# A minibinder for methylated-DNA--protein-cysteine methyltransferase

The target is methylated-DNA--protein-cysteine methyltransferase from Candidatus Saccharibacteria.

Target sequence: MTTIYTASYDSPLGLIHLAGDEQGLIGLWFKGQKYDQDLPPGFSLVVNDQLDVFQQANRWLDIYFSGREPGFTLALSMIGTDFQLEVWRALLGIPYGQLASYREIACRVGNPGALRATAHAISRNRISIIIPCHRVISSNYKLTGYAGGIERKRALLRLERSLDLIDD

Starting binder: MSEDVKKYFEELKKFAEEFKKKYPDLKPRFENLKLRERPYIIYAWLRVDKADGGYFWLAVRFDKETNELIAIPVPKPD

A model of the two together, with the target as the first chain:
């Protein structure tokens, strides 16, 4: 039985649930979001906010919510299907303050015809904010759905000063 | 009171003056702000009342490294 550790972070956009192991961060969810704490079966969950990954995540989130891009990266321990991992890695390539379309992400994973599957994998992102699914928009630059809610997506884009790029 | 909290209130005063000048019809409720201090950020939720009876929330955040205070609209806090 593999152990996953959990912790919380109080953010300006609401409570955040964190999950991680000694290899890195596994999850970051807004409380009550779609797929909140959605992990595969077979893990033992233990509350432990002492892990270095949570201390580093706390620092990263403090800086991010202050309105700047953090100057370091977090170790991630991503759990997903091979396709989900490809999509989530492609999302990591969207720079802070920039946007990408669902079609661009589908192209990056080598399957431009898999738009719906790509969008579904994006919606199942387990590490909100750090894997920046909030930076993905429709190809006509319209704000679309977000597992954390559309108003949180809007706030994140405003924080990153990229909301003006959206035709809304 | 910590030095960072003092700086927060100094910047909040500047924000309040600029906000009143730019948005004279909005009524931010600065009384009884509950500060949330963390190692790198201080923030609070500020309720802003509109003349028509509506309201919205701002997250008023202070970067302890740069000493910048920025406010953004946010969903209603729980």
């Amino acid at each position: 039985m593999t152990t996953i550790y959990t912790a919380s972070y109080d953010s300006p956009l609401g409570l955040i649930h964190l999950a991680g192991d000694e290899q890195g961060l596994i999850g970051l969810w807004f409380k009550g979001q779609k797929y909140d704490q959605d992990l595969p079966p077979g893990f033992s969950l233990v509350v432990n906010d002492q892990l270095d990954v949570f201390q580093q995540a706390n620092r990263w989130l403090d800086i991010y919510f202050s309105g700047r891009e953090p100057g370091f990266t977090l170790a991630l321990s991503m759990i997903g299907t091979d396709f989900q991992l490809e999509v989530w890695r492609a999302l990591l390539g969207i720079p802070y303050g920039q946007l990408a379309s669902y079609r661009e992400i589908a192209c990056r994973v080598g399957n431009p015809g898999a738009l719906r599957a790509t969008a579904h994998a994006i919606s199942r992102n387990r590490i909100s904010i750090i894997i920046p699914c909030h930076r993905v928009i429709s190809s006509n630059y319209k704000l679309t759905g977000y597992a954390g809610g559309i108003e949180r997506k809007r706030a994140l884009l405003r924080l990153e000063r990229s909301l003006d790029l959206i035709d809304d | 009171m910590s030095e960072d909290v003092k700086k927060y209130f100094e910047e909040l005063k500047k924000f309040a003056e600029e906000f009143k000048k730019k948005y004279p019809d909005l009524k931010p409720r600065f009384e009884n702000l509950k500060l949330r201090e963390r190692p790198y950020i201080i923030y609070a939720w500020l309720r802003v009342d509109k003349a028509d009876g509506g309201y919205f929330w701002l997250a008023v955040r202070f970067d302890k490294e740069t000493n910048e205070l920025i406010a953004i609209p946010v969903p209603k806090p729980d």

All structures and binding effects here are computed predictions, not laboratory measurements.

## Along the target's D62–S66 helix

What does Y40→R do to a binder loop residue that touches the target's R59, D62 and I63? In silico, the variant performs about like the starting binder, which remains the working design. Arginine keeps only the D62 contact and approaches the target's like-charged R68, yet these apparent drawbacks carry no clear cost.

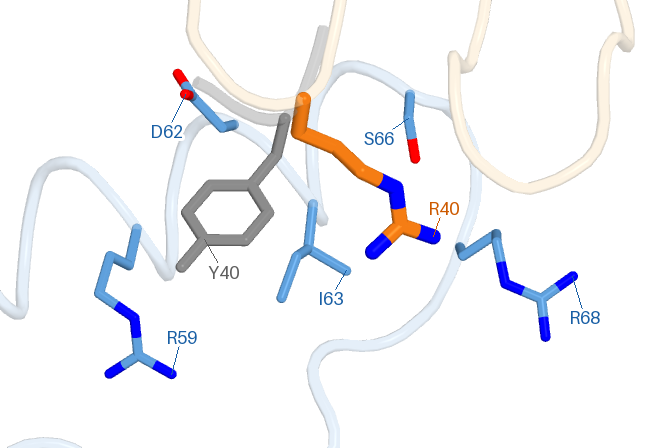
Y40→R beside the target's R59, D62, I63, S66 and R68, with the old side chain gray, the new one orange and target residues blue. These views use one predicted model apiece and draw its polar contacts as dashes; the description keeps to bonds found in a majority of the models.

The binder's D63 hydrogen-bonds to the target's S66 and forms a salt bridge with its R68, so how does D63→Q fare? It underperforms in silico and is dropped. Neutral glutamine still touches S66 but makes neither polar link, which may matter in this setting.

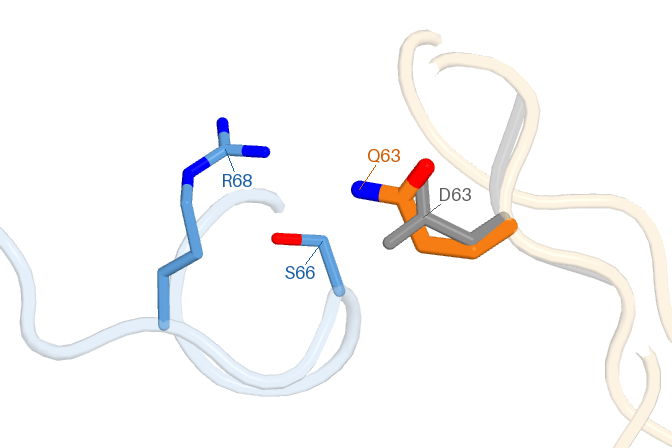
D63→Q near the target's S66 and R68, with the old binder overlaid on the new pose.

## The target's D10–P12 loop and neighboring helix

What follows from Y43→W, where the binder's tyrosine rests on the target's S11 and P12 and hydrogen-bonds to the D10 backbone? This variant outperforms in silico and becomes the working design. Tryptophan gives up the hydrogen bond but covers all three residues, while the binder's R36 gains a salt bridge to D10. The broader ring probably suits this loop.

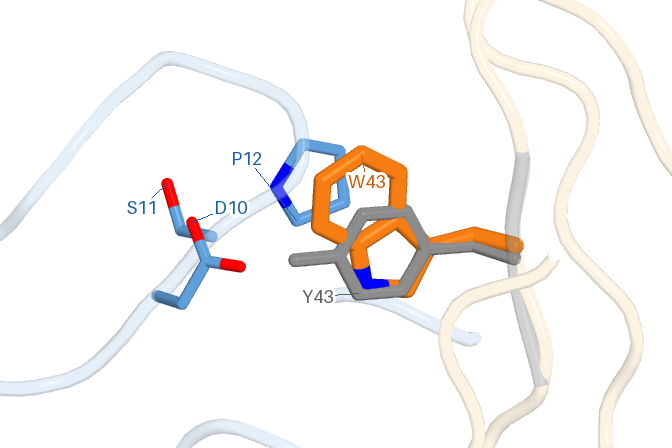
Y43→W with the target's D10, S11 and P12.

How about I41→V with D63→A, when the binder's I41 touches the target's D62, F65 and S66, and D63 links to S66 and R68? The pair underperforms badly in silico and is discarded. Both smaller side chains reach only S66. Lost packing and lost polar links could each contribute.

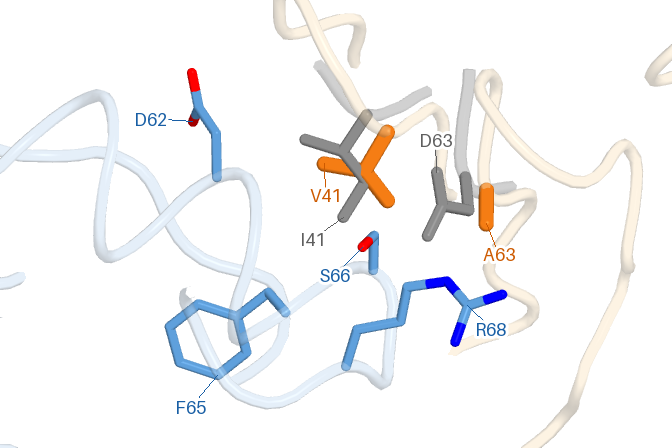
I41→V and D63→A with the target's D62, F65, S66 and R68.

The binder's R38 lies against the target's Y9 and D62, forming a salt bridge with the latter. What comes of R38→Q? In silico it underperforms by a wide margin, so arginine stays. Glutamine hydrogen-bonds to Y9, D62 and the D10 backbone, but these bonds apparently cannot replace a snug fit against D62.

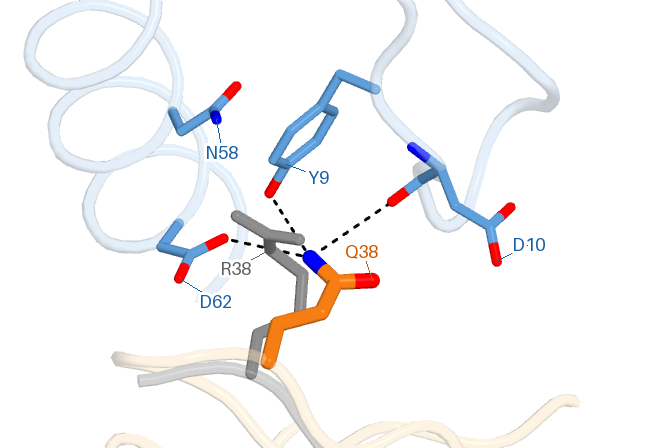
R38→Q with the target's Y9, D10, N58 and D62.

What if W45→R, at a binder residue that covers the target's P12 and hydrogen-bonds to its backbone, accompanies D63→N at the S66 and R68 contact? The variant severely underperforms in silico and is set aside. No reliable binding arrangement emerges. Losing an aromatic partner for proline is a plausible cause, but the two substitutions cannot be separated.

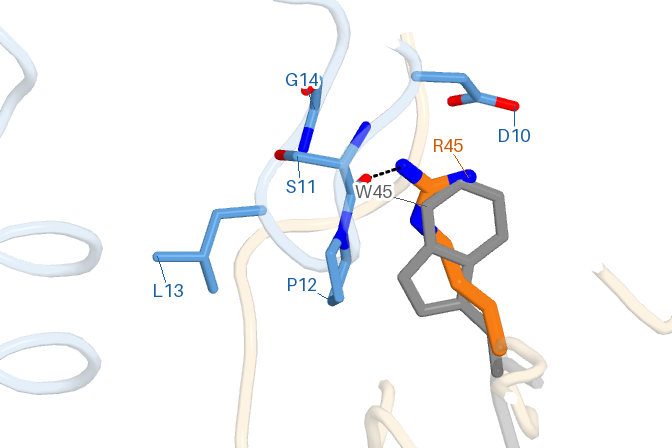
W45→R with the target's D10, S11, P12, L13 and G14.

With W43 now in the binder, how does D63→Q fare at the same links to the target's S66 and R68? It draws level in silico, and D63 is retained. Glutamine loses the salt bridge but hydrogen-bonds to the S66 backbone, and the binder's P39, Y40 and I41 find new contacts. These may compensate, suggesting that the charge's value depends on its surroundings.

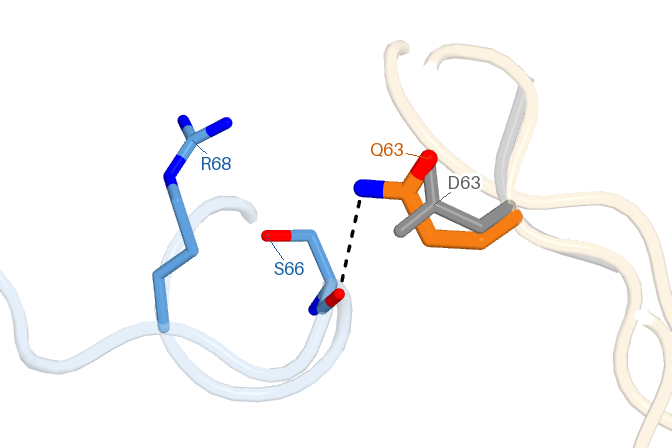
D63→Q near the target's S66 and R68, with the old binder superimposed on the new pose.

And R38→N, again replacing the binder arginine that meets the target's Y9 and D62? Asparagine outperforms in silico and enters the working design. It both hydrogen-bonds to D62 and nestles against it, while the binder's P39, Y40 and A59 gain contacts with the target's D62, S66 and P12, respectively. The shorter amide may allow a different seating that makes the salt bridge dispensable.

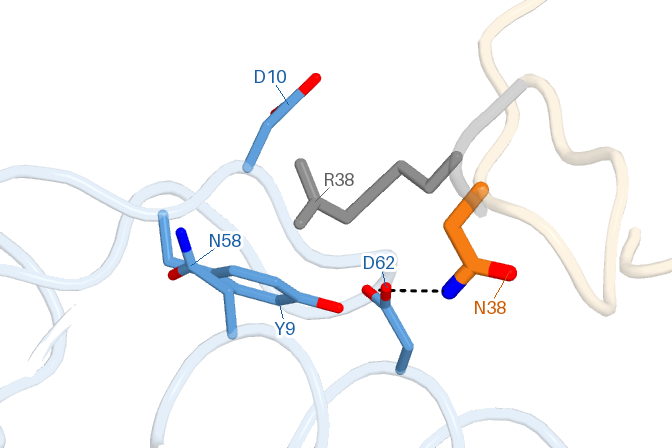
R38→N with the target's Y9, D10, N58 and D62.

What happens with R36→T, at the binder's salt bridge to the target's D10? The variant underperforms in silico, leaving R36 in place. Threonine makes no lasting target contact, probably because it lacks arginine's reach and positive charge.

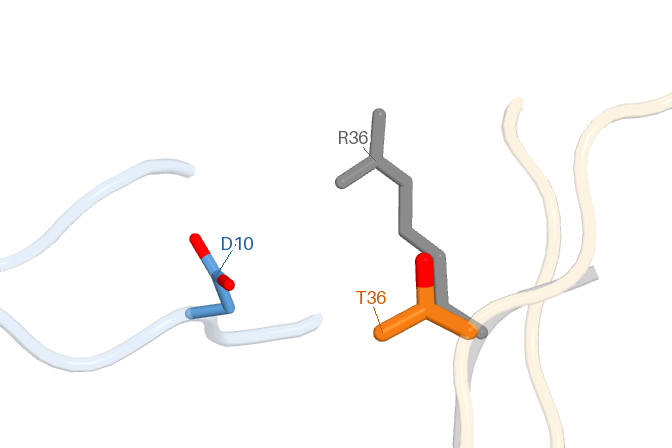
R36→T with the target's D10.

## Facing the target's F65 and S66

The binder's I41 now touches the target's F65 and S66. What does I41→V do alone? In silico, valine underperforms and is not kept. It holds S66 but loses F65, suggesting that one carbon fewer leaves it short of the aromatic ring.

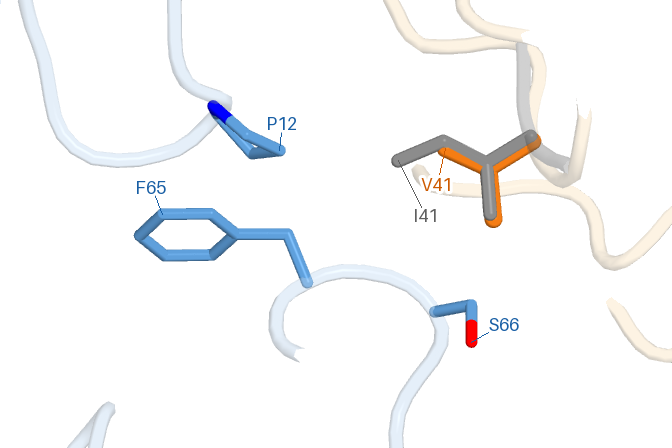
I41→V with the target's P12, F65 and S66.

How does I41→L at that same binder position combine with N38→R, which replaces the asparagine bonded to the target's D62? Together they underperform in silico, and neither is adopted. Leucine touches D62, F65 and S66, and arginine regains Y9 and the salt bridge. The contacts that arrived with N38 disappear, which may contribute, though neither substitution is tested alone here.

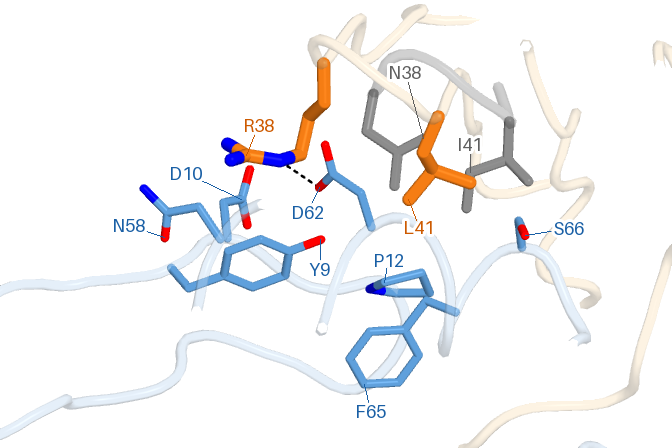
I41→L and N38→R with the target's Y9, D10, P12, N58, D62, F65 and S66.

Suppose N38→R, at the target's D62, comes instead with R61→N, where the binder's arginine hydrogen-bonds to the target's F65 and S66 backbone: what then? This pair outperforms in silico, and both substitutions carry forward. R38 recovers its salt bridge, while N61 keeps the F65 bond and touches the target's P12. The variant differs from the earlier, already surpassed W43 design only at position 61, which points to the compact asparagine as the source of the gain.

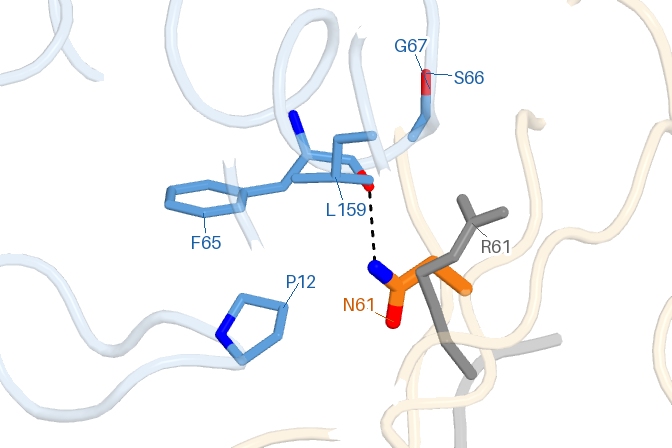
R61→N with the target's P12, F65, S66, G67 and L159.

What about I41→L by itself, now that the binder's isoleucine again meets the target's D62, F65 and S66? The two are about even in silico, so isoleucine remains. Leucine touches the same three residues, suggesting that size matters more than branching.

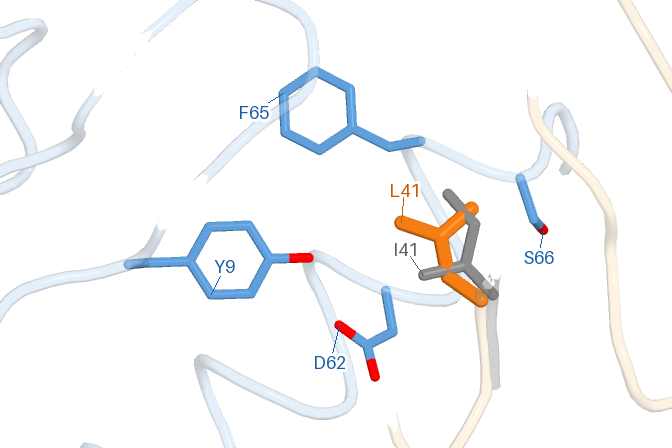
I41→L with the target's Y9, D62, F65 and S66.

## The binder's loops

The binder's F62 only grazes the target's S66, while V74 sits against the target's L13. How do F62→S and V74→L fare together? They underperform sharply in silico and are left behind. Serine has no stable target contact, and leucine merely brushes P12 and L13. The weakened L13 contact may matter, or F62 may support the binder's own fold.

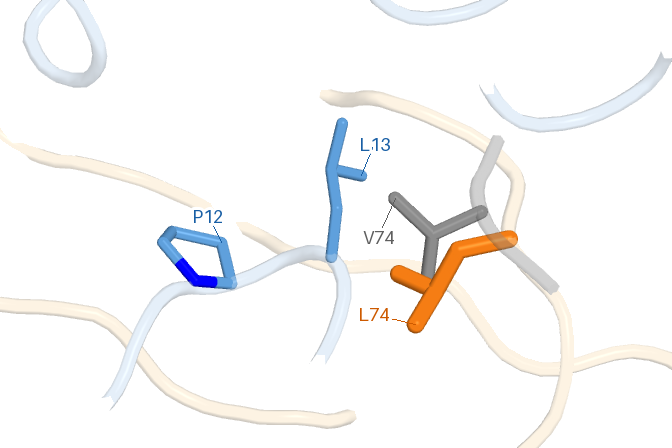
V74→L with the target's P12 and L13.

What results from R38→V with P39→D, where the binder's arginine engages the target's Y9 and D62 and its proline skims D62? In silico, the combination heavily underperforms and is not taken up. Both new residues hardly reach D62. Valine offers no polar partner, and aspartate brings a like charge nearby, so either could be responsible.

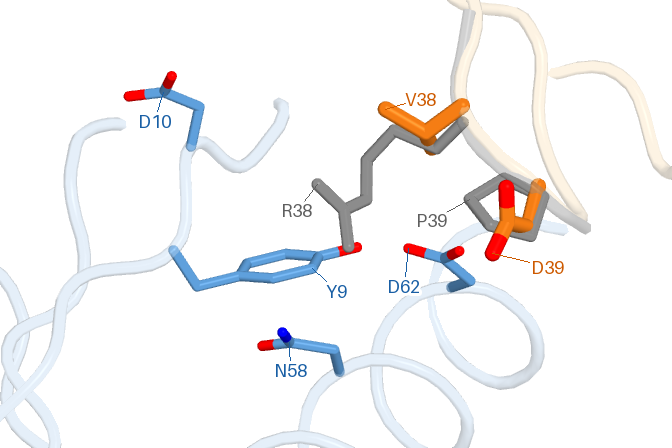
R38→V and P39→D with the target's Y9, D10, N58 and D62.

## What this target wants

The best design carries Y43→W and R61→N. It far outperforms the starting binder in silico, with a confidently predicted interface.

Final binder: MSEDVKKYFEELKKFAEEFKKKYPDLKPRFENLKLRERPYIIWAWLRVDKADGGYFWLAVNFDKETNELIAIPVPKPD

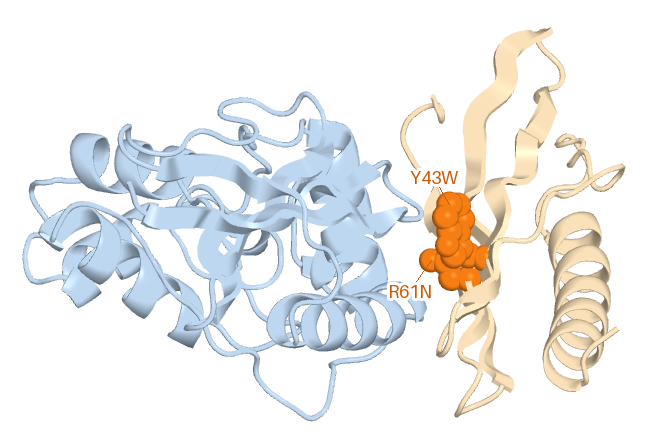
The final complex, with the target pale blue, the binder pale orange and side chains that differ from the start as orange spheres.

The predictions favor broad aromatic cover around the target's P12, supplied by the binder's W43 and W45, with a compact N61 reaching the target's F65 backbone. Binder position 41 needs a hydrophobic side chain large enough to meet F65, preferably the isoleucine already there. Position 38 does best with a polar residue fitted against the target's D62: arginine or, in the setting tested, asparagine.

The models also favor keeping the binder's R36 near the target's D10, and D63 opposite S66 and R68, although the latter depends on context. The binder's V74 meets the target's L13, and its I70, I72, P73 and P75 contact the target's E151–L159 helix, but none of these was varied alone.

The predicted liabilities are glutamine at binder position 38, valine at 41 and threonine at 36. Substitutions at 39, 45, 62 and 74 also warrant caution, though each was tested only in a pair.